Researcher: The target is a NIPSNAP family protein from Gluconacetobacter.

Target sequence: MISEERKYRLVPGSMAEFISLYKAEGYPIISRYATLVGCWTHESGVLNTISFIWSYDSFVERDRQRQLLAANPQWQDFNRKIIGFITFQESIFLKSISLS

Starting nanobody: QVQLVESGGGLVQAGDSLRLSCAASGRTISDYTMAWFRQAPGKEREFVAAINIGDGRTYYADSVRGRFTISKDNAKNTVNLRMNSLKSEDTAIYYCAASFDLIGGGYLSESLVDYWGQGTQVTVSS

Structure prediction before any mutation:
């Protein structure tokens, strides 16, 4: 199992609209291709930033699902709607460790 | 699946111009990002320029702004990098890259790249 953090830095003042659009349109689409671990706004550090963490069974499965998601016309339309909010984005892969 | 093939690299003198091309083949979507990265020996790979294929918006690293121009040719499914006023510090392997993510400003993080080309060498001698 792997996780992917997707971090979006947004145009100041656009967070509420971005979240509303993602909730109404983005999440119903992407949730068919990936499992949401959680979603957070950054309350310190670089402001106007939101992080999503998604999980997949493997890197191979993540690559397969990302290709299917990219080919989905509704996801393409959603990306066009959110691109104007985003000033920076990043993807970071995370691997679980056990502390017990 | 997308394959990316770079061409146009070579040895040039400082102050010269060079044009790189990247041919994209295979199954592509209509709305994606193409970019150029470069890696000098012993250095980390760095972003150079990007273009959103759908709307044609372009983005440049500060180190190349005003000297390099990225452009697309949708009919040939290619992206070009025109490099003017080349300096010795522009010496690197130049990689074509593609991402399913669109960018709205700044630069394309290497972490977002879905497909890489094999690279083409550019060497600038003084």
């Amino acid at each position: 199992m792997i996780s992917e953090e997707r971090k979006y830095r947004l145009v100041p003042g656009s967070m509420a609209e971005f979240i509303s659009l993602y909730k109404a349109e983005g999440y119903p689409i992407i949730s068919r291709y990936a499992t949401l671990v959680g979603c957070w706004t950054h309350e310190s550090g670089v402001l106007n930033t939101i992080s999503f963490i998604w999980s997949y069974d493997s890197f191979v499965e993540r690559d397969r699902q990302r290709q299917l998601l990219a080919a989905n016309p509704q996801w393409q339309d959603f990306n066009r709607k959110i691109i104007g909010f985003i000033t920076f984005q990043e993807s970071i892969f995370l691997k679980s460790i056990s502390l017990s | 699946q997308v394959q990316l093939v770079e061409s146009g690299g070579g040895l040039v003198q400082a102050g010269d111009s060079l044009r790189l091309s990247c041919a994209a083949s295979g199954r592509t979507i209509s709305d994606y990002t193409m970019a150029w990265f470069r890696q000098a020996p012993g250095k980390e790979r760095e972003f150079v320029a990007a273009i959103n294929i759908g709307d044609g918006r372009t983005y440049y690293a500060d180190s190349v702004r005003g000297r390099f121009t990225i452009s697309k040719d949708n009919a040939k499914n290619t992206v070009n990098l025109r490099m003017n006023s080349l300096k010795s510090e522009d010496t690197a392997i130049y990689y074509c890259a593609a991402s399913f993510d669109l960018i709205g400003g700044g630069y394309l993080s290497e972490s977002l790249v879905d497909y890489w080309g094999q690279g083409t060498q550019v060497t600038v001698s003084s």

Modeller: Every structure and binding outcome here is a computer prediction, not a measurement.

Researcher: Numbering sequentially along each chain, the first step is I29L/F100L/D101T, in the binder's CDR1 and CDR3. What happens?

Modeller: Computed binding goes down. Binder D101 forms salt bridges with target R6 and R66, whereas threonine only hydrogen-bonds to R6. Leucine at 100 keeps phenylalanine's contacts with target R66, Q67 and A70, and position 29 shifts from target A70 to A71. The lost charge pairing is a plausible cause, though other contacts also change.

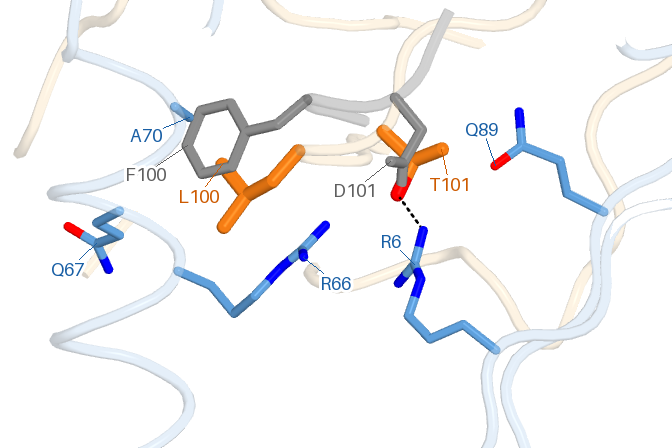
F100L/D101T beside target R6, R66, Q67 and A70, with old side chains gray, new ones orange and target residues blue. Throughout, dashed lines are the polar contacts of just the one model drawn; the discussion ignores those that don't recur across predictions.

Researcher: Back on the starting design, what about F100G/G104K/S111I, all in CDR3?

Modeller: It ranks far worse, and the binder cannot be placed reliably. Glycine removes the ring lying against target R66, Q67 and A70, while isoleucine lacks the hydroxyl that bonds to the backbone of target S91. Lysine adds bulk and charge near target I83 and I86.

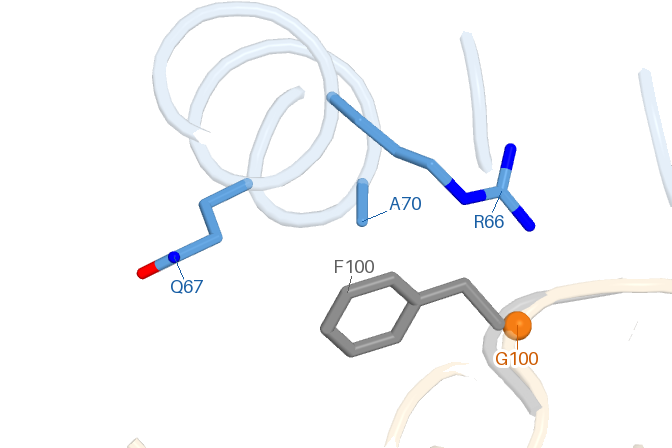
F100G overlaid on the earlier pose, with target R66, Q67 and A70.

Researcher: And G54F/I103P/G104A, in CDR2 and CDR3?

Modeller: Computed binding goes up sharply, making this the incumbent. Position 54 had no stable contact, but phenylalanine rests against target Q76 and R80. Alanine at 104 packs against target I83, I86 and Q89, where glycine only grazed the two isoleucines. Position 103 stays marginal, although proline may stiffen the loop.

Binder G105 also gains a backbone hydrogen bond with target I86, and binder R27 engages target Q67, while binder I29 and D31 lose their contacts. Better nonpolar coverage probably helps, but no single replacement can take the credit.

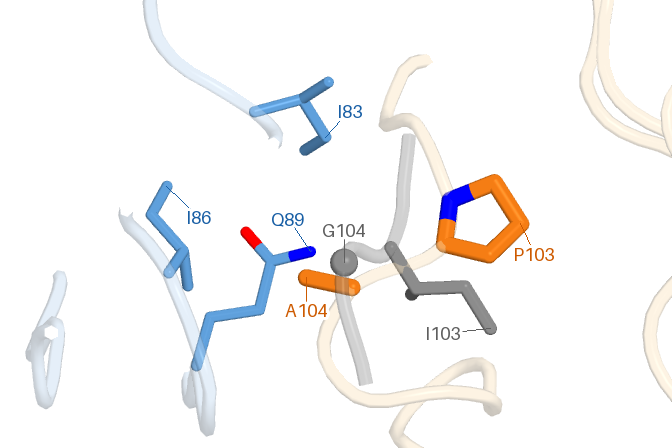
I103P/G104A beside target I83, I86 and Q89.

Researcher: With those carried forward, how does F100I/A104L in CDR3 fare?

Modeller: The calculation strongly disfavors it and gives no dependable pose. A branched side chain replaces the flat ring against target R66 and Q67, and leucine may be too large for alanine's place among target I83, I86 and Q89. Either could spoil the fit.

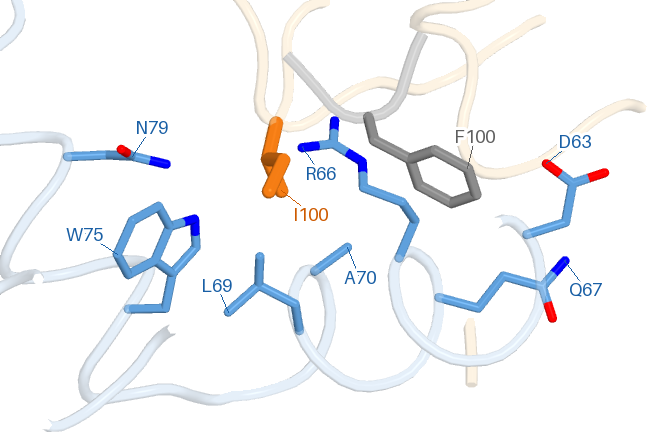
F100I among target D63, R66, Q67, A70 and W75.

Researcher: What does R27K/D101E/S109V do, in CDR1 and CDR3?

Modeller: It ranks far below the incumbent. Lysine at 27 loses arginine's hydrogen bond and most of its contact with target Q67. Valine at 109 trades a hydrogen bond to the backbone of target Q89 for packing on target F88. Glutamate still pairs with target R6 and R66, so those salt bridges are not enough. Binder Y32 gains contacts, but binder G105 loses its bond to target I86.

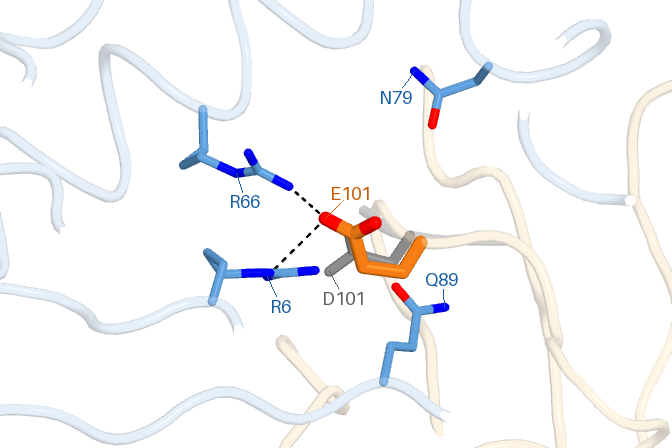
D101E with target R6, R66, N79 and Q89.

Researcher: How about the CDR3 replacements D101S/G105L/S111G?

Modeller: Computed binding drops steeply, with no trustworthy placement. Serine cannot form the salt bridges to target R6 and R66, and glycine at 111 removes the hydroxyl bonded to target S91. Leucine at 105 might also disturb the backbone that meets target I86.

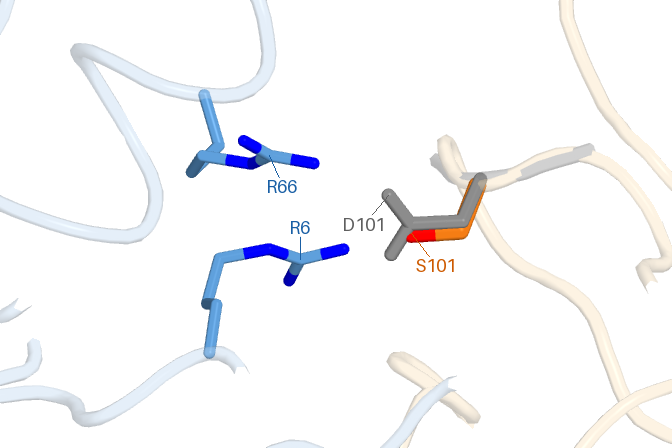
D101S superimposed on the earlier pose, beside target R6 and R66.

Researcher: And Y32R/F54H, in CDR1 and CDR2?

Modeller: The ranking is essentially unchanged, so the incumbent stays. Position 32 goes from brushing target Q67 to packing against Q76. Histidine at 54 gives up phenylalanine's packing on target Q76 and R80, and the bond between binder G105 and target I86 disappears. Arginine may offset those losses, or they may matter little.

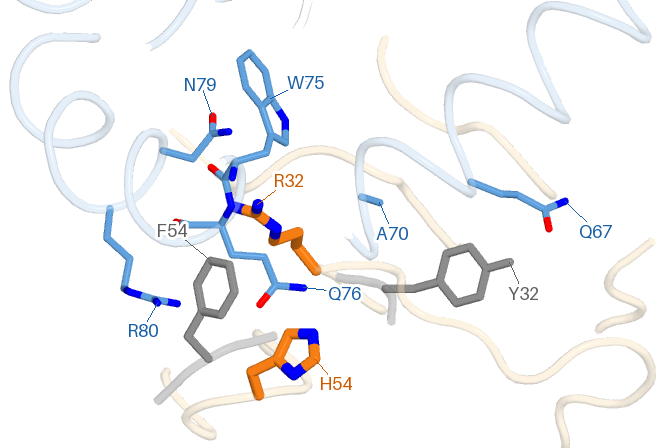
Y32R/F54H near target Q67, Q76 and R80.

Researcher: What comes of S99G/L102I/P103F in CDR3?

Modeller: It is heavily disfavored, and its contacts are uncertain. In the incumbent, binder L102 lies against target N79 and I83 and makes a backbone hydrogen bond to Q89, while binder S99 and P103 have little or no contact. Adding glycine, removing proline and branching closer to the backbone could all alter the loop's shape.

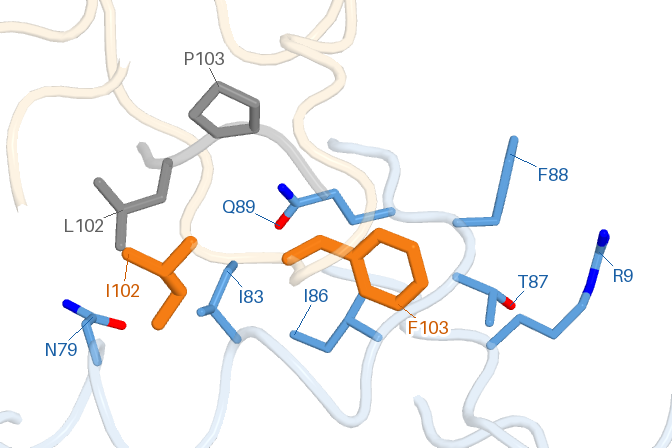
L102I/P103F overlaid on the earlier pose, with target N79, I83, I86 and Q89.

Researcher: What about G105P/D114M, in the same loop?

Modeller: That ranks much worse, without a credible pose. Binder G105 bonds backbone to backbone with target I86, and proline both restricts the backbone and lacks an amide hydrogen. Methionine at 114 removes the charge that pairs with target R62. The two effects cannot be separated.

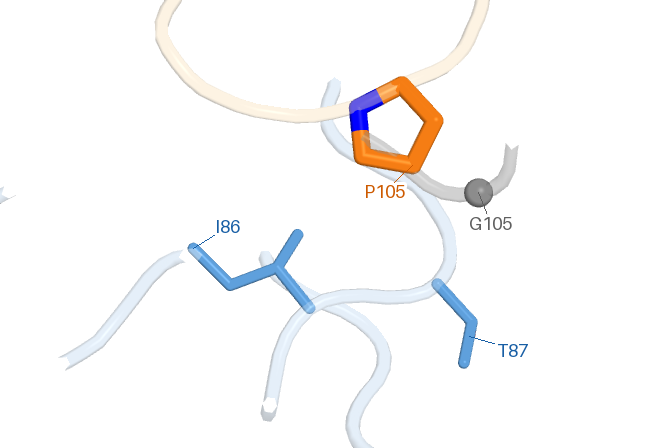
G105P beside target I86 and T87.

Researcher: How does the calculation treat F100M/P103K, also in CDR3?

Modeller: It disfavors the pair by a wide margin and leaves the binding geometry unresolved. Flexible methionine replaces the ring against target R66 and Q67, and lysine replaces a proline that only skims target I83 and Q89. The loop may lose both packing and rigidity.

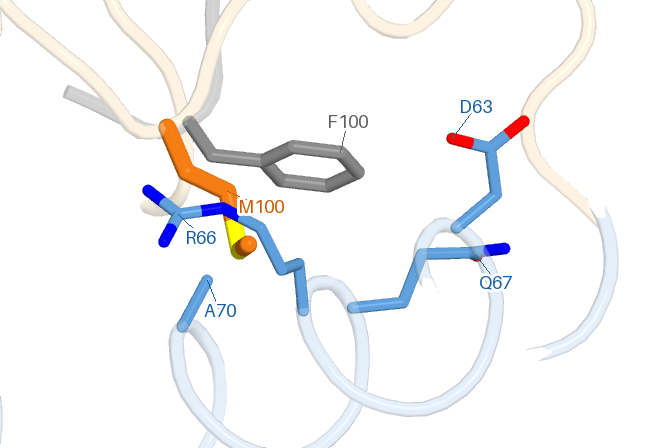
F100M with target D63, R66, Q67 and A70.

Researcher: And D101H/L112Y in that loop?

Modeller: Computed binding falls a long way, and no reliable complex emerges. Histidine lacks the negative charge that suits target R6 and R66. Binder L112 lies along target strand residues Q89, E90 and S91, where the larger tyrosine may fit poorly.

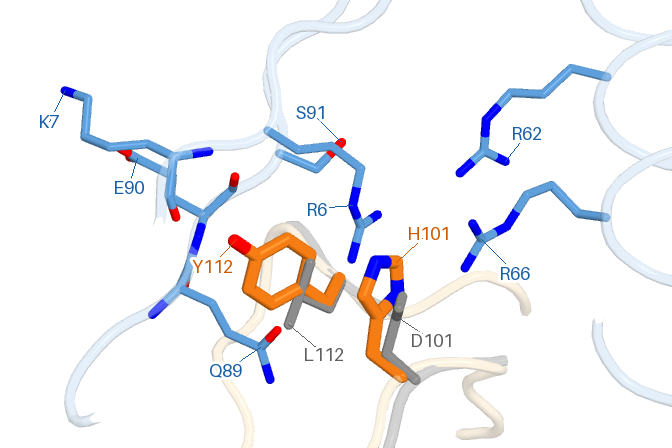
D101H/L112Y placed on the earlier pose, near target R6, R66, Q89, E90 and S91.

Researcher: What happens with D101F/S111E/L112K, again in CDR3?

Modeller: It ranks far worse, with no well-defined pose. Phenylalanine cannot form salt bridges with target R6 and R66, and the added glutamate evidently does not compensate. Two long, charged side chains also replace the serine and leucine that fit against the target's Q89 to S91 strand.

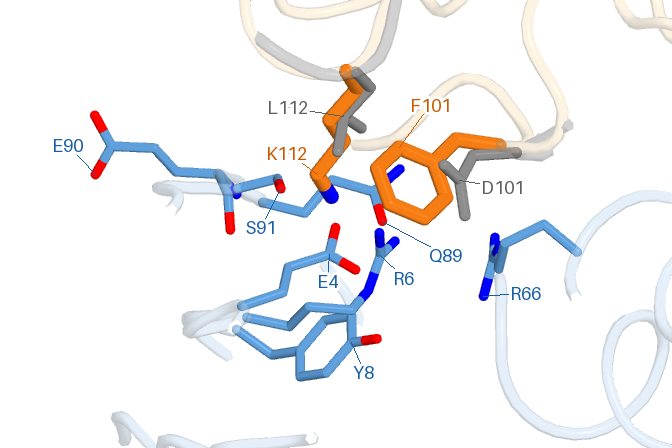
D101F/L112K overlaid on the earlier pose, with target R6, R66, Q89, E90 and S91.

Researcher: How does T33S/L102Q fare, in CDR1 and CDR3?

Modeller: The calculation favors it, and it becomes the incumbent. Glutamine at 102 keeps leucine's packing on target I83 and the backbone bond to Q89, but loses the contact with N79. Neither residue at 33 contacts the target consistently. Elsewhere, binder D31, I53 and F54 gain packing on target A71, Q76 and N79, respectively. The replaced residues' own contacts do not explain the gain, which may come from the loops settling differently.

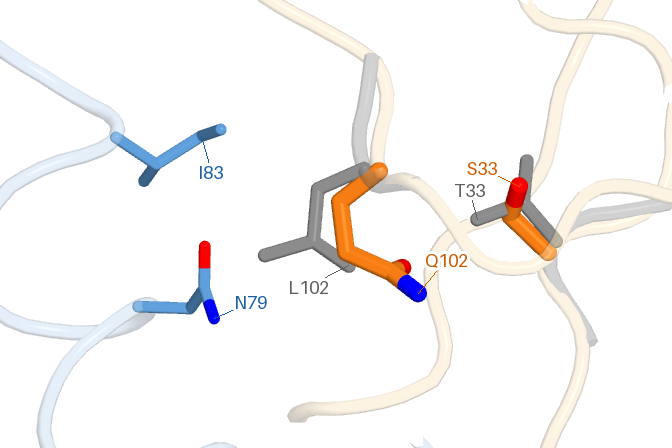
T33S/L102Q with target N79 and I83.

Researcher: On that design, what does S30I/D31N in CDR1 do?

Modeller: Computed binding goes up, and both replacements are kept. Aspartate at 31 touched only target A71, whereas asparagine lies against A70 and A71 and hydrogen-bonds to Q76. Its amide can donate a hydrogen bond, which may suit this uncharged patch. Position 30 has no stable contact before or after, though an indirect effect is possible. Binder F100 loses a contact with target A70.

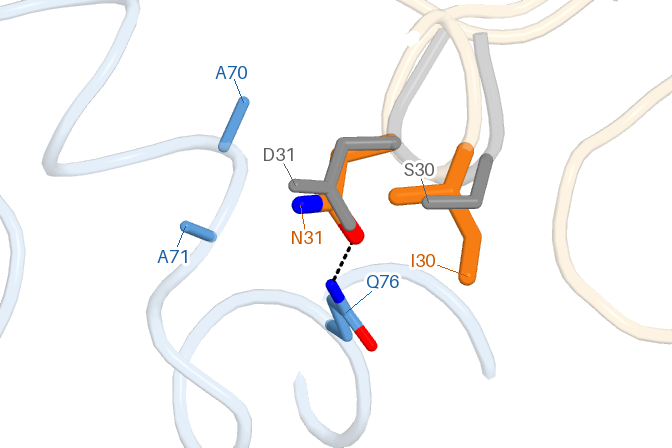
S30I/D31N beside target A70, A71 and Q76.

Researcher: And D101P/G105K in CDR3?

Modeller: This step is strongly disfavored, and the binder's placement is uncertain. Proline removes the charge facing target R6 and R66, while lysine replaces the glycine bonded to target I86. Both could also distort the backbone.

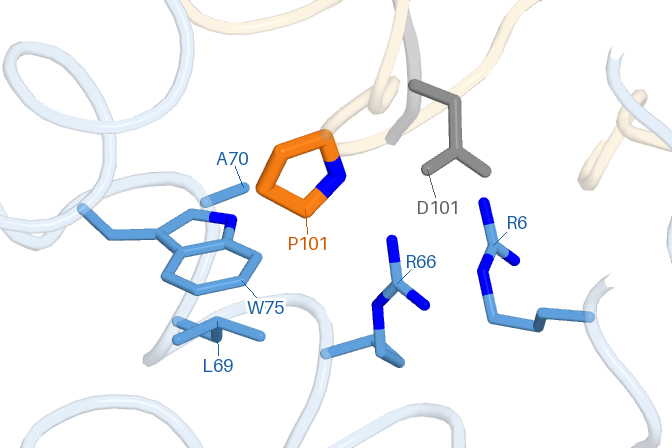
D101P superimposed on the earlier pose, near target R6, R66 and W75.

Researcher: What about F100G/L112P/Y115S, in the same loop?

Modeller: Computed binding goes far down, with no convincing pose. The replacements remove the ring against target R66 and Q67, the leucine along target Q89 to S91, and the tyrosine that hydrogen-bonds to target D63. Any of these could contribute.

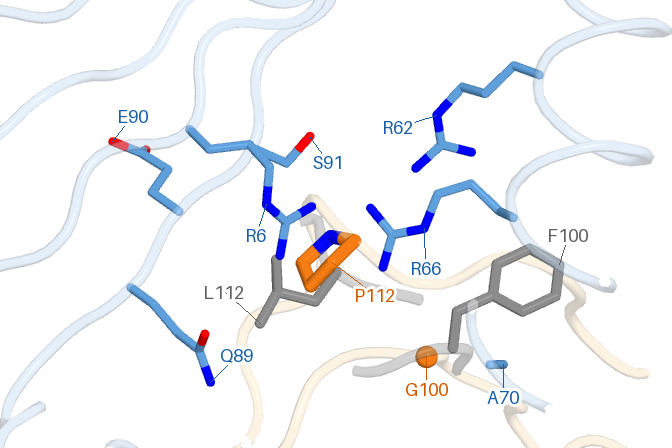
F100G/L112P overlaid on the earlier pose, with target R66, A70, Q89, E90 and S91.

Researcher: Which design ranks best overall?

Modeller: The incumbent, carrying S30I/D31N/T33S/G54F/L102Q/I103P/G104A, which ranks far better than the start.

Its sequence: QVQLVESGGGLVQAGDSLRLSCAASGRTIINYSMAWFRQAPGKEREFVAAINIFDGRTYYADSVRGRFTISKDNAKNTVNLRMNSLKSEDTAIYYCAASFDQPAGGYLSESLVDYWGQGTQVTVSS

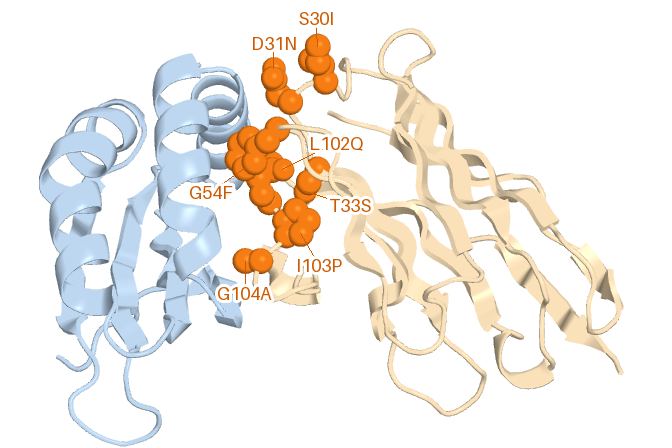
The whole final complex, with the target pale blue, the binder pale orange and side chains that differ from the start as orange spheres.

Researcher: What does this target want from a binder?

Modeller: The predictions favor a CDR3 that meets the target's arginines with acids: binder D101 against R6 and R66, and binder D114 against R62. They also favor a phenylalanine at 100 against target R66 and Q67. Along the target's I86 to S91 stretch, the preferred binder has backbone hydrogen bonds from 102 and G105, a small alanine at 104, serine hydroxyls at 109 and 111, and leucine at 112, with proline at 103 possibly holding the loop's shape.

On the target's helices, the best design uses binder R27, N31 and Y115 for polar contacts and F54 for packing, although histidine at 54 is tolerated alongside Y32R.

The calculation disfavors combinations that replace binder F100 or D101, enlarge 104 or 105, or change the serines and leucine along the target's strand. Because every step changes several residues, these preferences for individual positions remain inferences.